Biochemist: Our antibody Fv covers a mostly beta-strand surface of the hydroxyphenylacetyl-CoA thioesterase PaaI, where acidic side chains mix with arginines and hydrophobic patches.

The target is: MFDDDRASRALGIELVETGSGFALARMRITDAMVNGHGIAHGGYIFLLADTTFACACNSHGPTTVAARADITFMRPVRVGDLLVARAEERTRFGRSGIYDVSVHRDDEPIAEFRGHSRTLNGSSENQSEGAKP

The starting binder is: VH: EVQLVQSGAEVKKPGESLKISCKGSGYKFSYNYVGWVRQMPGKGLEWMGYIKPHLSQTRYSEKFKVQVTISADKSISTAYLQWSSLKASDTAMYYCARLRIGSSPVSPFDVWGQGTLVTVSS VL: DIVMTQTPLSLSVTPGQPASISCRSSQSLNPKFRKTPLHWYLQKPGQSPQLLIYEASNRFSGVPDRFSGSGSGTDFTLKISRVEAEDVGVYYCMQSRYGLYTFGQGTKVEIK

Backbone model:
């Protein structure tokens, strides 16, 4: 669950909304996140997108993990920038899912991310088994 | 000025294909999403889906996701709504509208096209 | 799916008098973020819809101050303090939660 994600909480990633294969999160870029030129390291942007993806794919209930992810960095970001990540389910098929995450600063896209998810079998002790929608 | 200009009215027969267009101007077309909204004669508004033009990525309302195809050509700032085989029940007004997704995760449709009337009758 | 229910579906108003339109959602629209995903549109006769109120209570650019929105949770209201002839048309609420969009059925406002 997001509340137990120590890495995300340590970076100040705030989950804004989740449900129905959708998630929103935000993160402000801090001094600790930038290089000597004041530009944020891409790993922090990746973690924001990855966390948002994880919330979206797990919003259906069953425990679901990342199988593959990729990101395109489109614009540099700097200290004080507020990044908003929006994860949307593209499709589900069997135990797999594809989710797209757009990361914006204001109206400007700064990164685009795609995650491929895999729902785990045998995780029923943490969730009830049921028919999928 | 920000504008969405739609293609003209269409009169079609059941079973024919159709692709209608929505051209955006006065803003960064590829940065903003384009949504499609149906209004059946005498009825209310129904959201059909939207597209992120820079990645040609779509999201559909469950009701419409096998009914229509949404696409875009960002090189000419144009979004499309397409049917492979029209039905009489597709007779409606179709609007495109801009959705600004950025720092506001709950943004409304703020700029609307003039609408395209599609009439499907034998 | 979040269902939006408007009341009344039709309203006939004497010019200069107030009007009030109710919109109820099947699920709470209270945000975890401070932005309420509820908006109001006017479709004048023969025209495209136009945005009036966004995020429950903010007037869109160019919208007269006789229009106001309020509400939270599942209950929202659009008020017109003094209805004018140009206010005739169909009013719609729309919710935008989870990046999905549903409109109310519409409320037709006419001048008596």
């Amino acid at each position: 669950m997001f509340d137990d994600d120590r890495a995300s909480r340590a970076l100040g990633i705030e989950l804004v909304e989740t449900g129905s294969g959708f998630a929103l999160a935000r993160m402000r870029i801090t001094d600790a996140m930038v290089n000597g030129h004041g530009i944020a390291h891409g790993g922090y942007i990746f973690l924001l997108a990855d966390t948002t993806f994880a919330c979206a794919c797990n919003s259906h209930g069953p425990t679901t993990v990342a199988a593959r992810a990729d990101i395109t960095f489109m614009r540099p970001v700097r200290v004080g920038d507020l990044l908003v990540a929006r994860a949307e389910e593209r499709t589900r098929f069997g135990r797999s899912g594809i989710y797209d995450v757009s990361v914006h600063r204001d109206d400007e896209p700064i990164a685009e991310f795609r995650g491929h998810s895999r729902t785990l079998n045998g995780s029923s002790e943490n969730q009830s088994e049921g028919a999928k929608p | 000025e920000v504008q969405l200009v739609q293609s003209g009215a269409e009169v079609k027969k059941p079973g024919e294909s159709l692709k209608i267009s929505c051209k955006g101007s006065g803003y960064k077309f590829s940065y903003n999403y384009v949504g499609w909204v149906r209004q059946m004669p005498g009825k209310g508004l129904e959201w059909m889906g939207y597209i992120k033009p820079h990645l040609s990525q779509t999201r559909y309302s469950e009701k419409f996701k096998v009914q229509v195809t949404i696409s875009a050509d960002k090189s000419i700032s144009t979004a499309y709504l397409q049917w492979s085989s029209l039905k009489a029940s597709d007779t409606a007004m179709y609007y495109c509208a801009r959705l600004r997704i950025g720092s506001s995760p709950v943004s409304p449709f703020d700029v609307w096209g003039q609408g395209t009337l599609v009439t499907v009758s034998s | 799916d979040i269902v939006m229910t408007q009341t009344p579906l039709s309203l006939s108003v004497t010019p200069g008098q107030p009007a009030s339109i109710s919109c109820r959602s099947s699920q709470s629209l209270n945000p975890k973020f401070r932005k309420t995903p509820l908006h109001w549109y006017l479709q004048k006769p023969g025209q495209s819809p136009q945005l009036l109120i966004y995020e429950a209570s903010n007037r869109f650019s160019g919208v007269p101050d006789r229009f106001s929105g309020s509400g939270s949770g599942t209950d929202f209201t659009l008020k017109i303090s003094r209805v004018e002839a140009e206010d005739v048309g169909v009013y719609y609420c729309m919710q935008s939660r989870y990046g999905l969009y549903t409109f109310g059925q519409g409320t037709k406002v006419e001048i008596k």

Structural biologist: All structures and outcomes here come from computation, not experiment. Binder residues carry a VH or VL label, and unlabelled ones are the target's. Numbering runs sequentially along each chain.

Biochemist: Take VH Lys52 to Tyr, VH Arg59 to Phe and VL Tyr98 to Asp together. Stronger binder, weaker binder or no change?

Structural biologist: Predicted to be far weaker, with no reliable pose. The VH swaps remove salt bridges to Glu88, while the VL swap replaces a ring lying against Glu17, Thr18, Gly19 and Phe22 with an acid. Each change plausibly suits this acidic surface poorly.

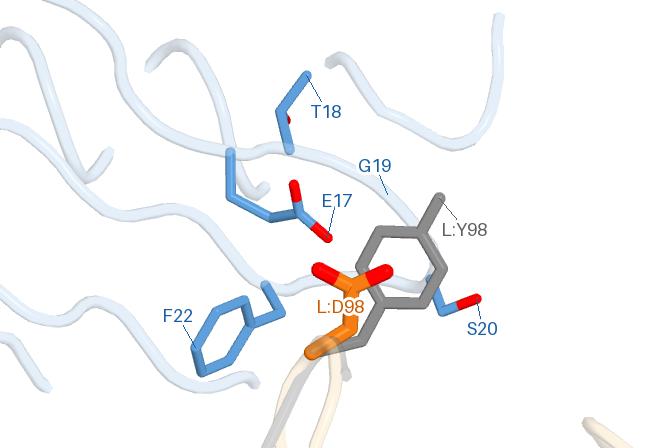
VL Tyr98 to Asp, overlaid on the parent's pose near Glu17 and Phe22, with the old side chain gray, the new orange and target residues blue. Only one of the repeated predictions is pictured each time, with dashes for its possible hydrogen bonds; the text follows the consensus of the predictions, so the two can differ.

Biochemist: Does VH Lys52 to Tyr alone cost us anything?

Structural biologist: Yes, predicted binding drops, and the pose is uncertain. This CDR-H2 lysine pairs with Glu88 and hydrogen-bonds to Ser102. A bulky, neutral ring probably cannot stand in for it.

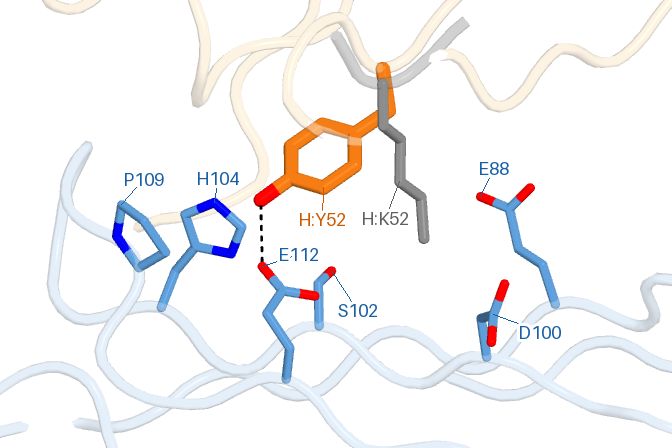
VH Lys52 to Tyr, near Glu88 and Ser102.

Biochemist: Evaluate VH Tyr31 to Trp: better, worse or equivalent?

Structural biologist: Equivalent in the model, so the parent stays. This CDR-H1 position loses a hydrogen bond to Arg75, keeps touching Glu108 and Pro109, and adds Asp107, apparently an even trade.

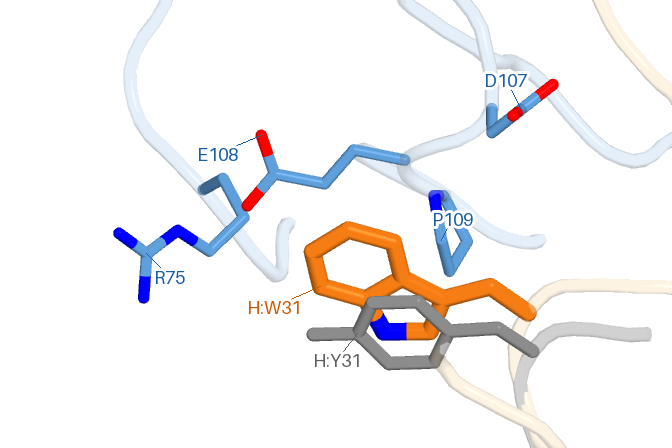
VH Tyr31 to Trp, near Arg75, Asp107 and Pro109.

Biochemist: What do we expect from VH Pro105 to Trp?

Structural biologist: Probably diminished binding. The CDR-H3 proline rests on Leu24. Tryptophan may be too large there, though no dependable pose shows it.

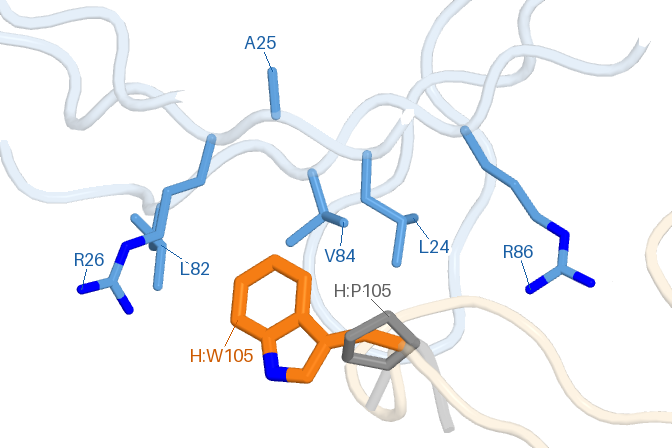
VH Pro105 to Trp, near Leu24 and Val84.

Biochemist: Does combining VH Tyr31 to Leu, VH Gly102 to Glu and VL Tyr98 to Lys weaken binding?

Structural biologist: Yes, greatly, by prediction, and the binder cannot be placed with confidence. Both contacting rings go, and an acid replaces a glycine that grazes Asp106 and Asp107. Repulsion is plausible, but no swap can be singled out.

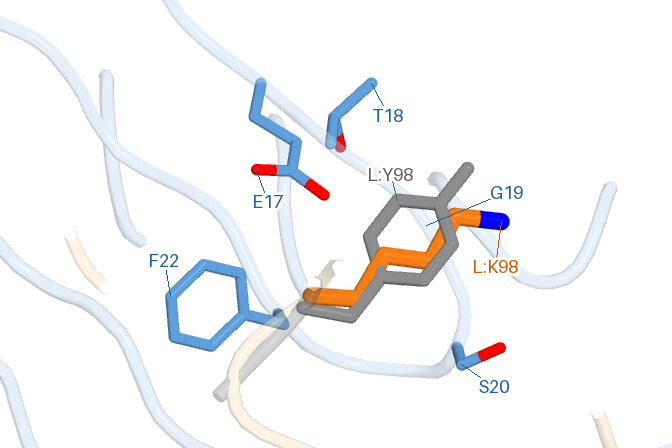
VL Tyr98 to Lys, near Glu17 and Phe22.

Biochemist: Does VH Arg100 to Asn undermine what the parent does well?

Structural biologist: Yes, modelled binding falls sharply, leaving no trustworthy pose. Short, neutral asparagine cannot reproduce the salt bridge to Asp107. The arginine may also help shape CDR-H3.

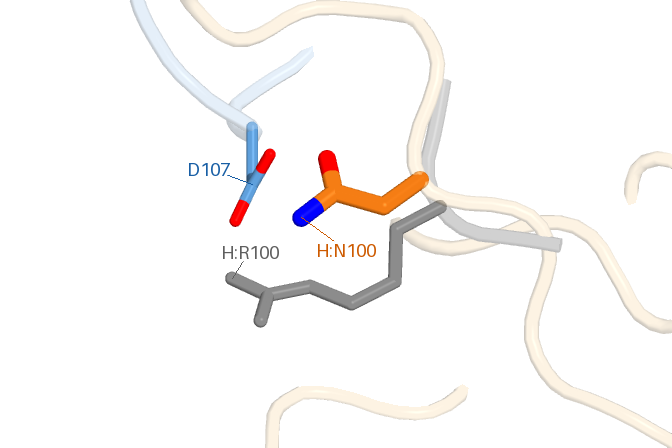
VH Arg100 to Asn, near Asp107.

Biochemist: How would you sort VH Ser103 to Glu: stronger, weaker or unchanged?

Structural biologist: About unchanged in the prediction, so it is not kept. Serine only brushes Val84 and Asp106. Glutamate reaches Leu82 but brings its charge near Asp106, and the effects may cancel.

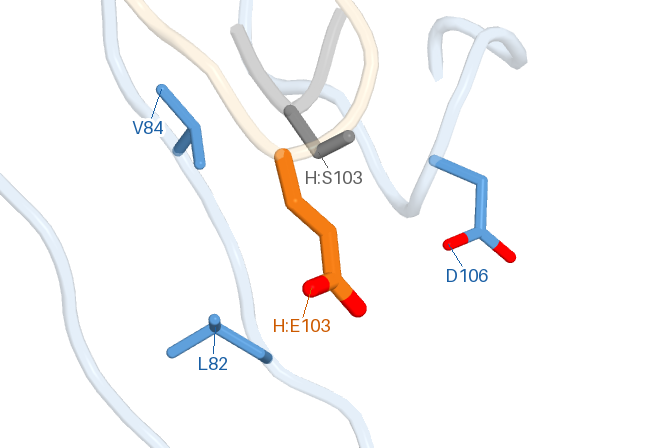
VH Ser103 to Glu, near Leu82 and Asp106.

Biochemist: Is there a cost to VH Ile101 to His, VH Gly102 to Asp and VL Phe33 to Pro together?

Structural biologist: Yes, computed binding is weaker, with the pose unresolved. The swaps remove isoleucine from against Arg86 and phenylalanine from against Val16, and again put an acid at VH position 102. Any could contribute.

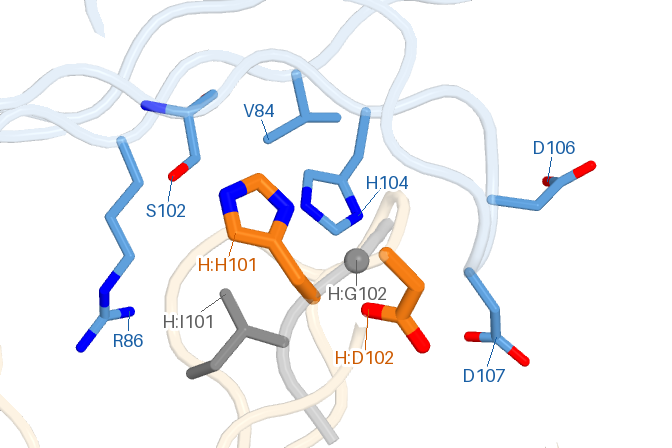
VH Ile101 to His and VH Gly102 to Asp, near Arg86, Asp106 and Asp107.

Biochemist: Is VH His54 to Asn better, worse or equivalent?

Structural biologist: Predicted equivalent, and the parent stays. Asparagine preserves the hydrogen bond to Glu112. Among nearby shifts, Glu88 loses its salt bridge with VH Lys52 but gains a hydrogen bond from VH Tyr33, which may compensate.

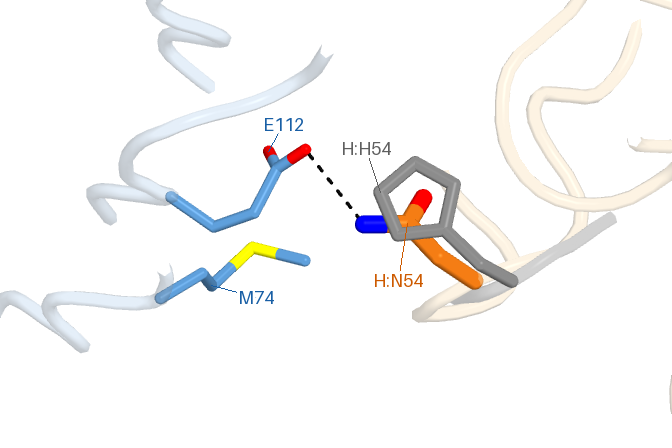
VH His54 to Asn, near Met74 and Glu112.

Biochemist: What is the expected outcome of VH Leu55 to Arg?

Structural biologist: Probably unchanged binding, so leucine stays. Its packing against Glu112 gives way to a positive charge near Arg114. Neighbouring contacts reshuffle, including a new hydrogen bond from the VH Ser56 backbone to Arg90, perhaps offsetting that.

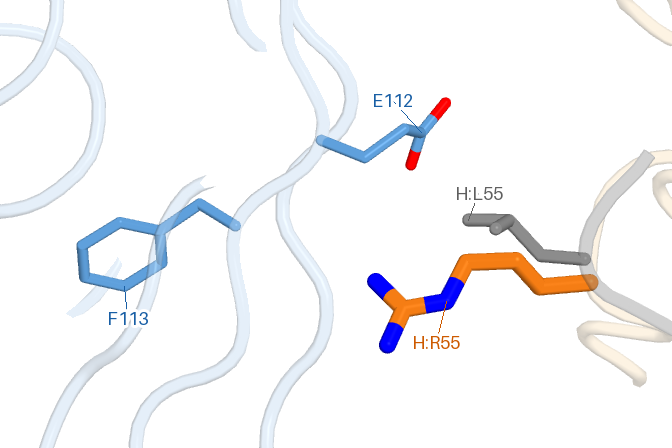
VH Leu55 to Arg, near Glu112 and Phe113.

Biochemist: Does VH Ile101 to Arg weaken binding?

Structural biologist: Yes, the predicted loss is large. Isoleucine lies against Arg86, so another arginine could bring crowding and repulsion. Without a credible pose, that remains an inference.

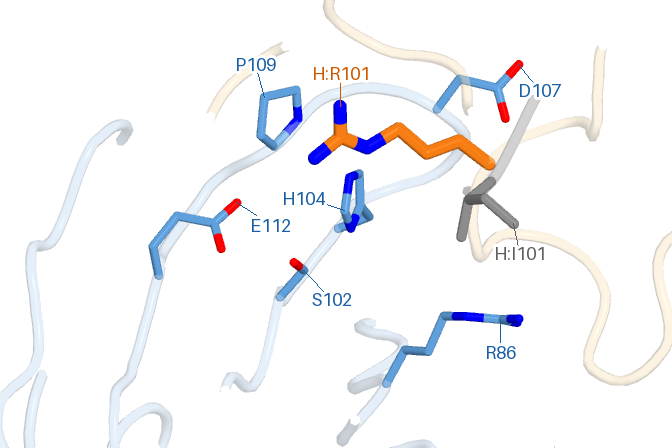
VH Ile101 to Arg, near Arg86 and His104.

Biochemist: Do VH Tyr31 to Asn, VH Gly102 to Thr and VH Pro105 to Gly together undermine the parent?

Structural biologist: No, they improve predicted binding, and this variant becomes the parent. Asparagine sits against Asp107 and Pro109, while threonine and glycine only skim the target. The VH Ser103 backbone gains a hydrogen bond to Arg26, and VH Ser107 gains one to Arg86. Meanwhile VH Ile101 leaves Arg86 and VH Arg100 loses its salt bridge, so that bridge is dispensable here. CDR-H3 seems to resettle, but no single swap earns the credit.

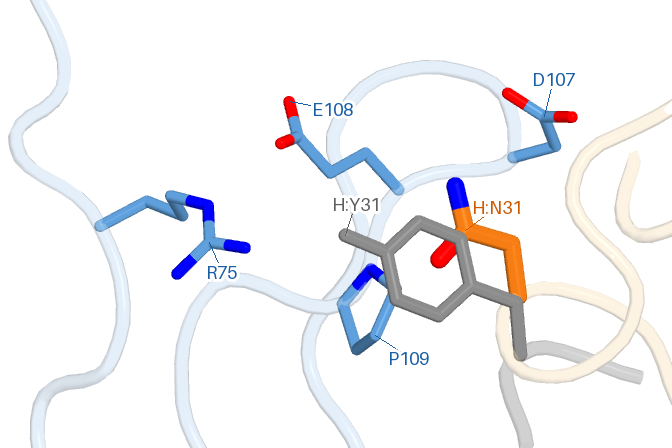
VH Tyr31 to Asn, near Asp107 and Pro109.

Biochemist: Which bin for VH His54 to Leu: stronger, weaker or no change?

Structural biologist: Stronger in the model, and it is carried forward. Histidine's hydrogen bond to Glu112 goes, and leucine only lightly touches Met74 and Glu112, which hardly explains the gain. It may help that VH Lys52 and VH Gln57 now engage Glu112 instead.

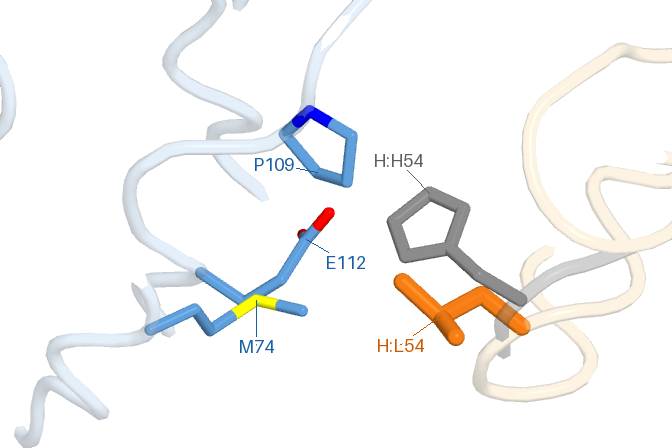
VH His54 to Leu, near Met74, Pro109 and Glu112.

Biochemist: Does VL Tyr98 to Ile cost us anything?

Structural biologist: No, predicted binding holds, though the parent keeps tyrosine. Isoleucine retains this CDR-L3 position's backbone hydrogen bond to Glu17 and its packing with Gly19 and Phe22. The ring's wider reach over Glu17, Thr18 and Ser20 appears to add little.

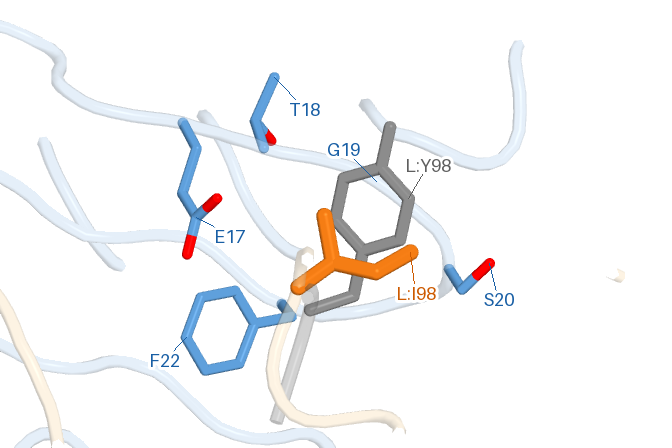
VL Tyr98 to Ile, near Glu17, Gly19 and Phe22.

Biochemist: Evaluate VH Tyr33 to Ile, VH Arg100 to His and VL Arg34 to Ser together.

Structural biologist: A worse binder, by prediction. In the parent, the tyrosine packs against and hydrogen-bonds to Arg86 and Glu88, whereas isoleucine scarcely reaches Arg86. Serine keeps contact with Val16 but forfeits a salt bridge to Glu17. Histidine meets Asp107 where arginine has no steady contact, apparently too little to compensate.

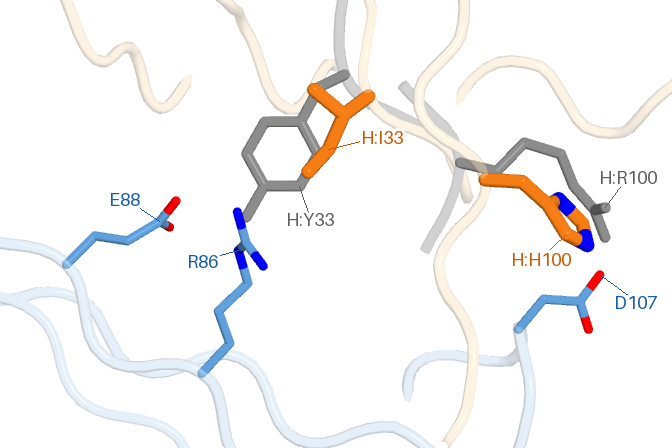
VH Tyr33 to Ile and VH Arg100 to His, near Arg86, Glu88 and Asp107.

Biochemist: What should we expect from VH Ile101 to Val?

Structural biologist: Probably improved binding, making this the parent. Valine keeps the contact with His104 and adds Asp107. VH Lys52 returns from Glu112 to Glu88, which VH Arg59 also touches. The smaller side chain may let the interface seat more snugly.

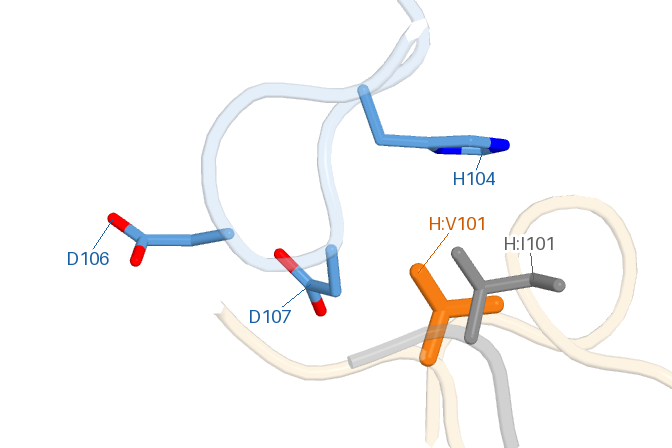
VH Ile101 to Val, near His104 and Asp107.

Biochemist: Does VL Lys32 to Phe weaken binding?

Structural biologist: Yes, the model says it does. This CDR-L1 lysine hardly meets Val16, while phenylalanine lies against Leu15 and Val16, so the contacts do not explain the loss. Removing a positive charge near an acidic surface might matter.

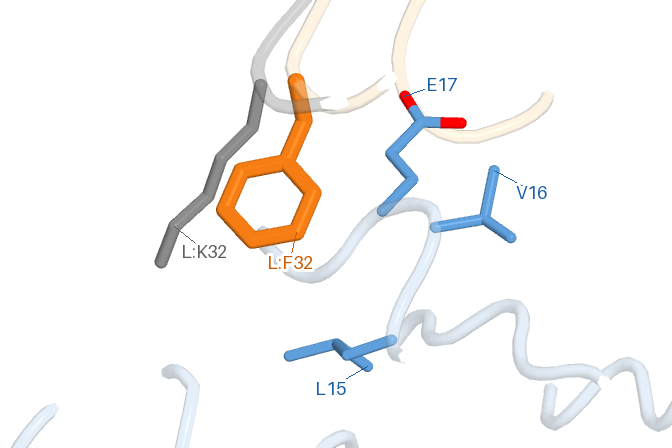
VL Lys32 to Phe, near Leu15, Val16 and Glu17.

Biochemist: Which design comes out best overall?

Structural biologist: The one carrying VH Tyr31 to Asn, VH His54 to Leu, VH Ile101 to Val, VH Gly102 to Thr and VH Pro105 to Gly. It is predicted to bind far better than the start, with a confidently modelled interface.

Its sequence is: VH: EVQLVQSGAEVKKPGESLKISCKGSGYKFSNNYVGWVRQMPGKGLEWMGYIKPLLSQTRYSEKFKVQVTISADKSISTAYLQWSSLKASDTAMYYCARLRVTSSGVSPFDVWGQGTLVTVSS VL: DIVMTQTPLSLSVTPGQPASISCRSSQSLNPKFRKTPLHWYLQKPGQSPQLLIYEASNRFSGVPDRFSGSGSGTDFTLKISRVEAEDVGVYYCMQSRYGLYTFGQGTKVEIK

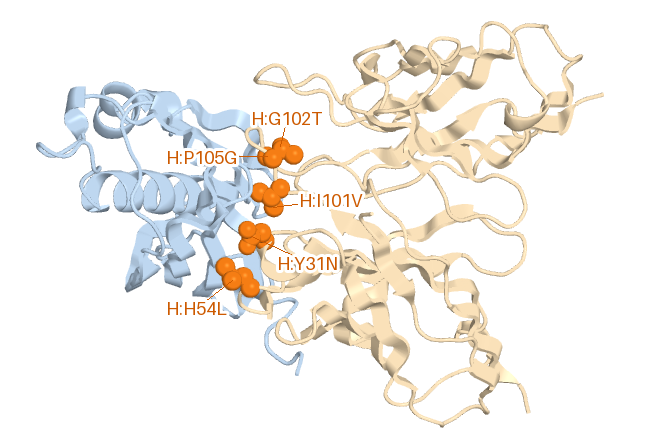
The final complex, with the target pale blue, the binder pale orange and side chains that differ from the start as orange spheres.

Biochemist: So what does this target want from a binder?

Structural biologist: The predictions favor tyrosines at VH positions 33 and 50 around Arg86 and Glu88, with VH Lys52 supplying a positive partner for Glu88. They favor modest hydrophobic side chains nearby: VH Leu54, which ends up against Met74 and Pro109, and VH Val101 against His104 and Asp107. VH Asn31, VH Thr102 and VH Gly105 are supported only as a set. VL Phe33 covers Leu15 and Val16, and either tyrosine or isoleucine serves at VL position 98, over Gly19 and Phe22.

They argue against tyrosine at VH 52, asparagine at VH 100, arginine at VH 101, tryptophan at VH 105 and phenylalanine at VL 32. Acids at VH 102 and charges at VL 98 are suspect, though seen only alongside other swaps. Extra packing alone does not ensure a predicted gain, and each charge should suit its immediate neighbours, because this acidic surface also holds Arg86.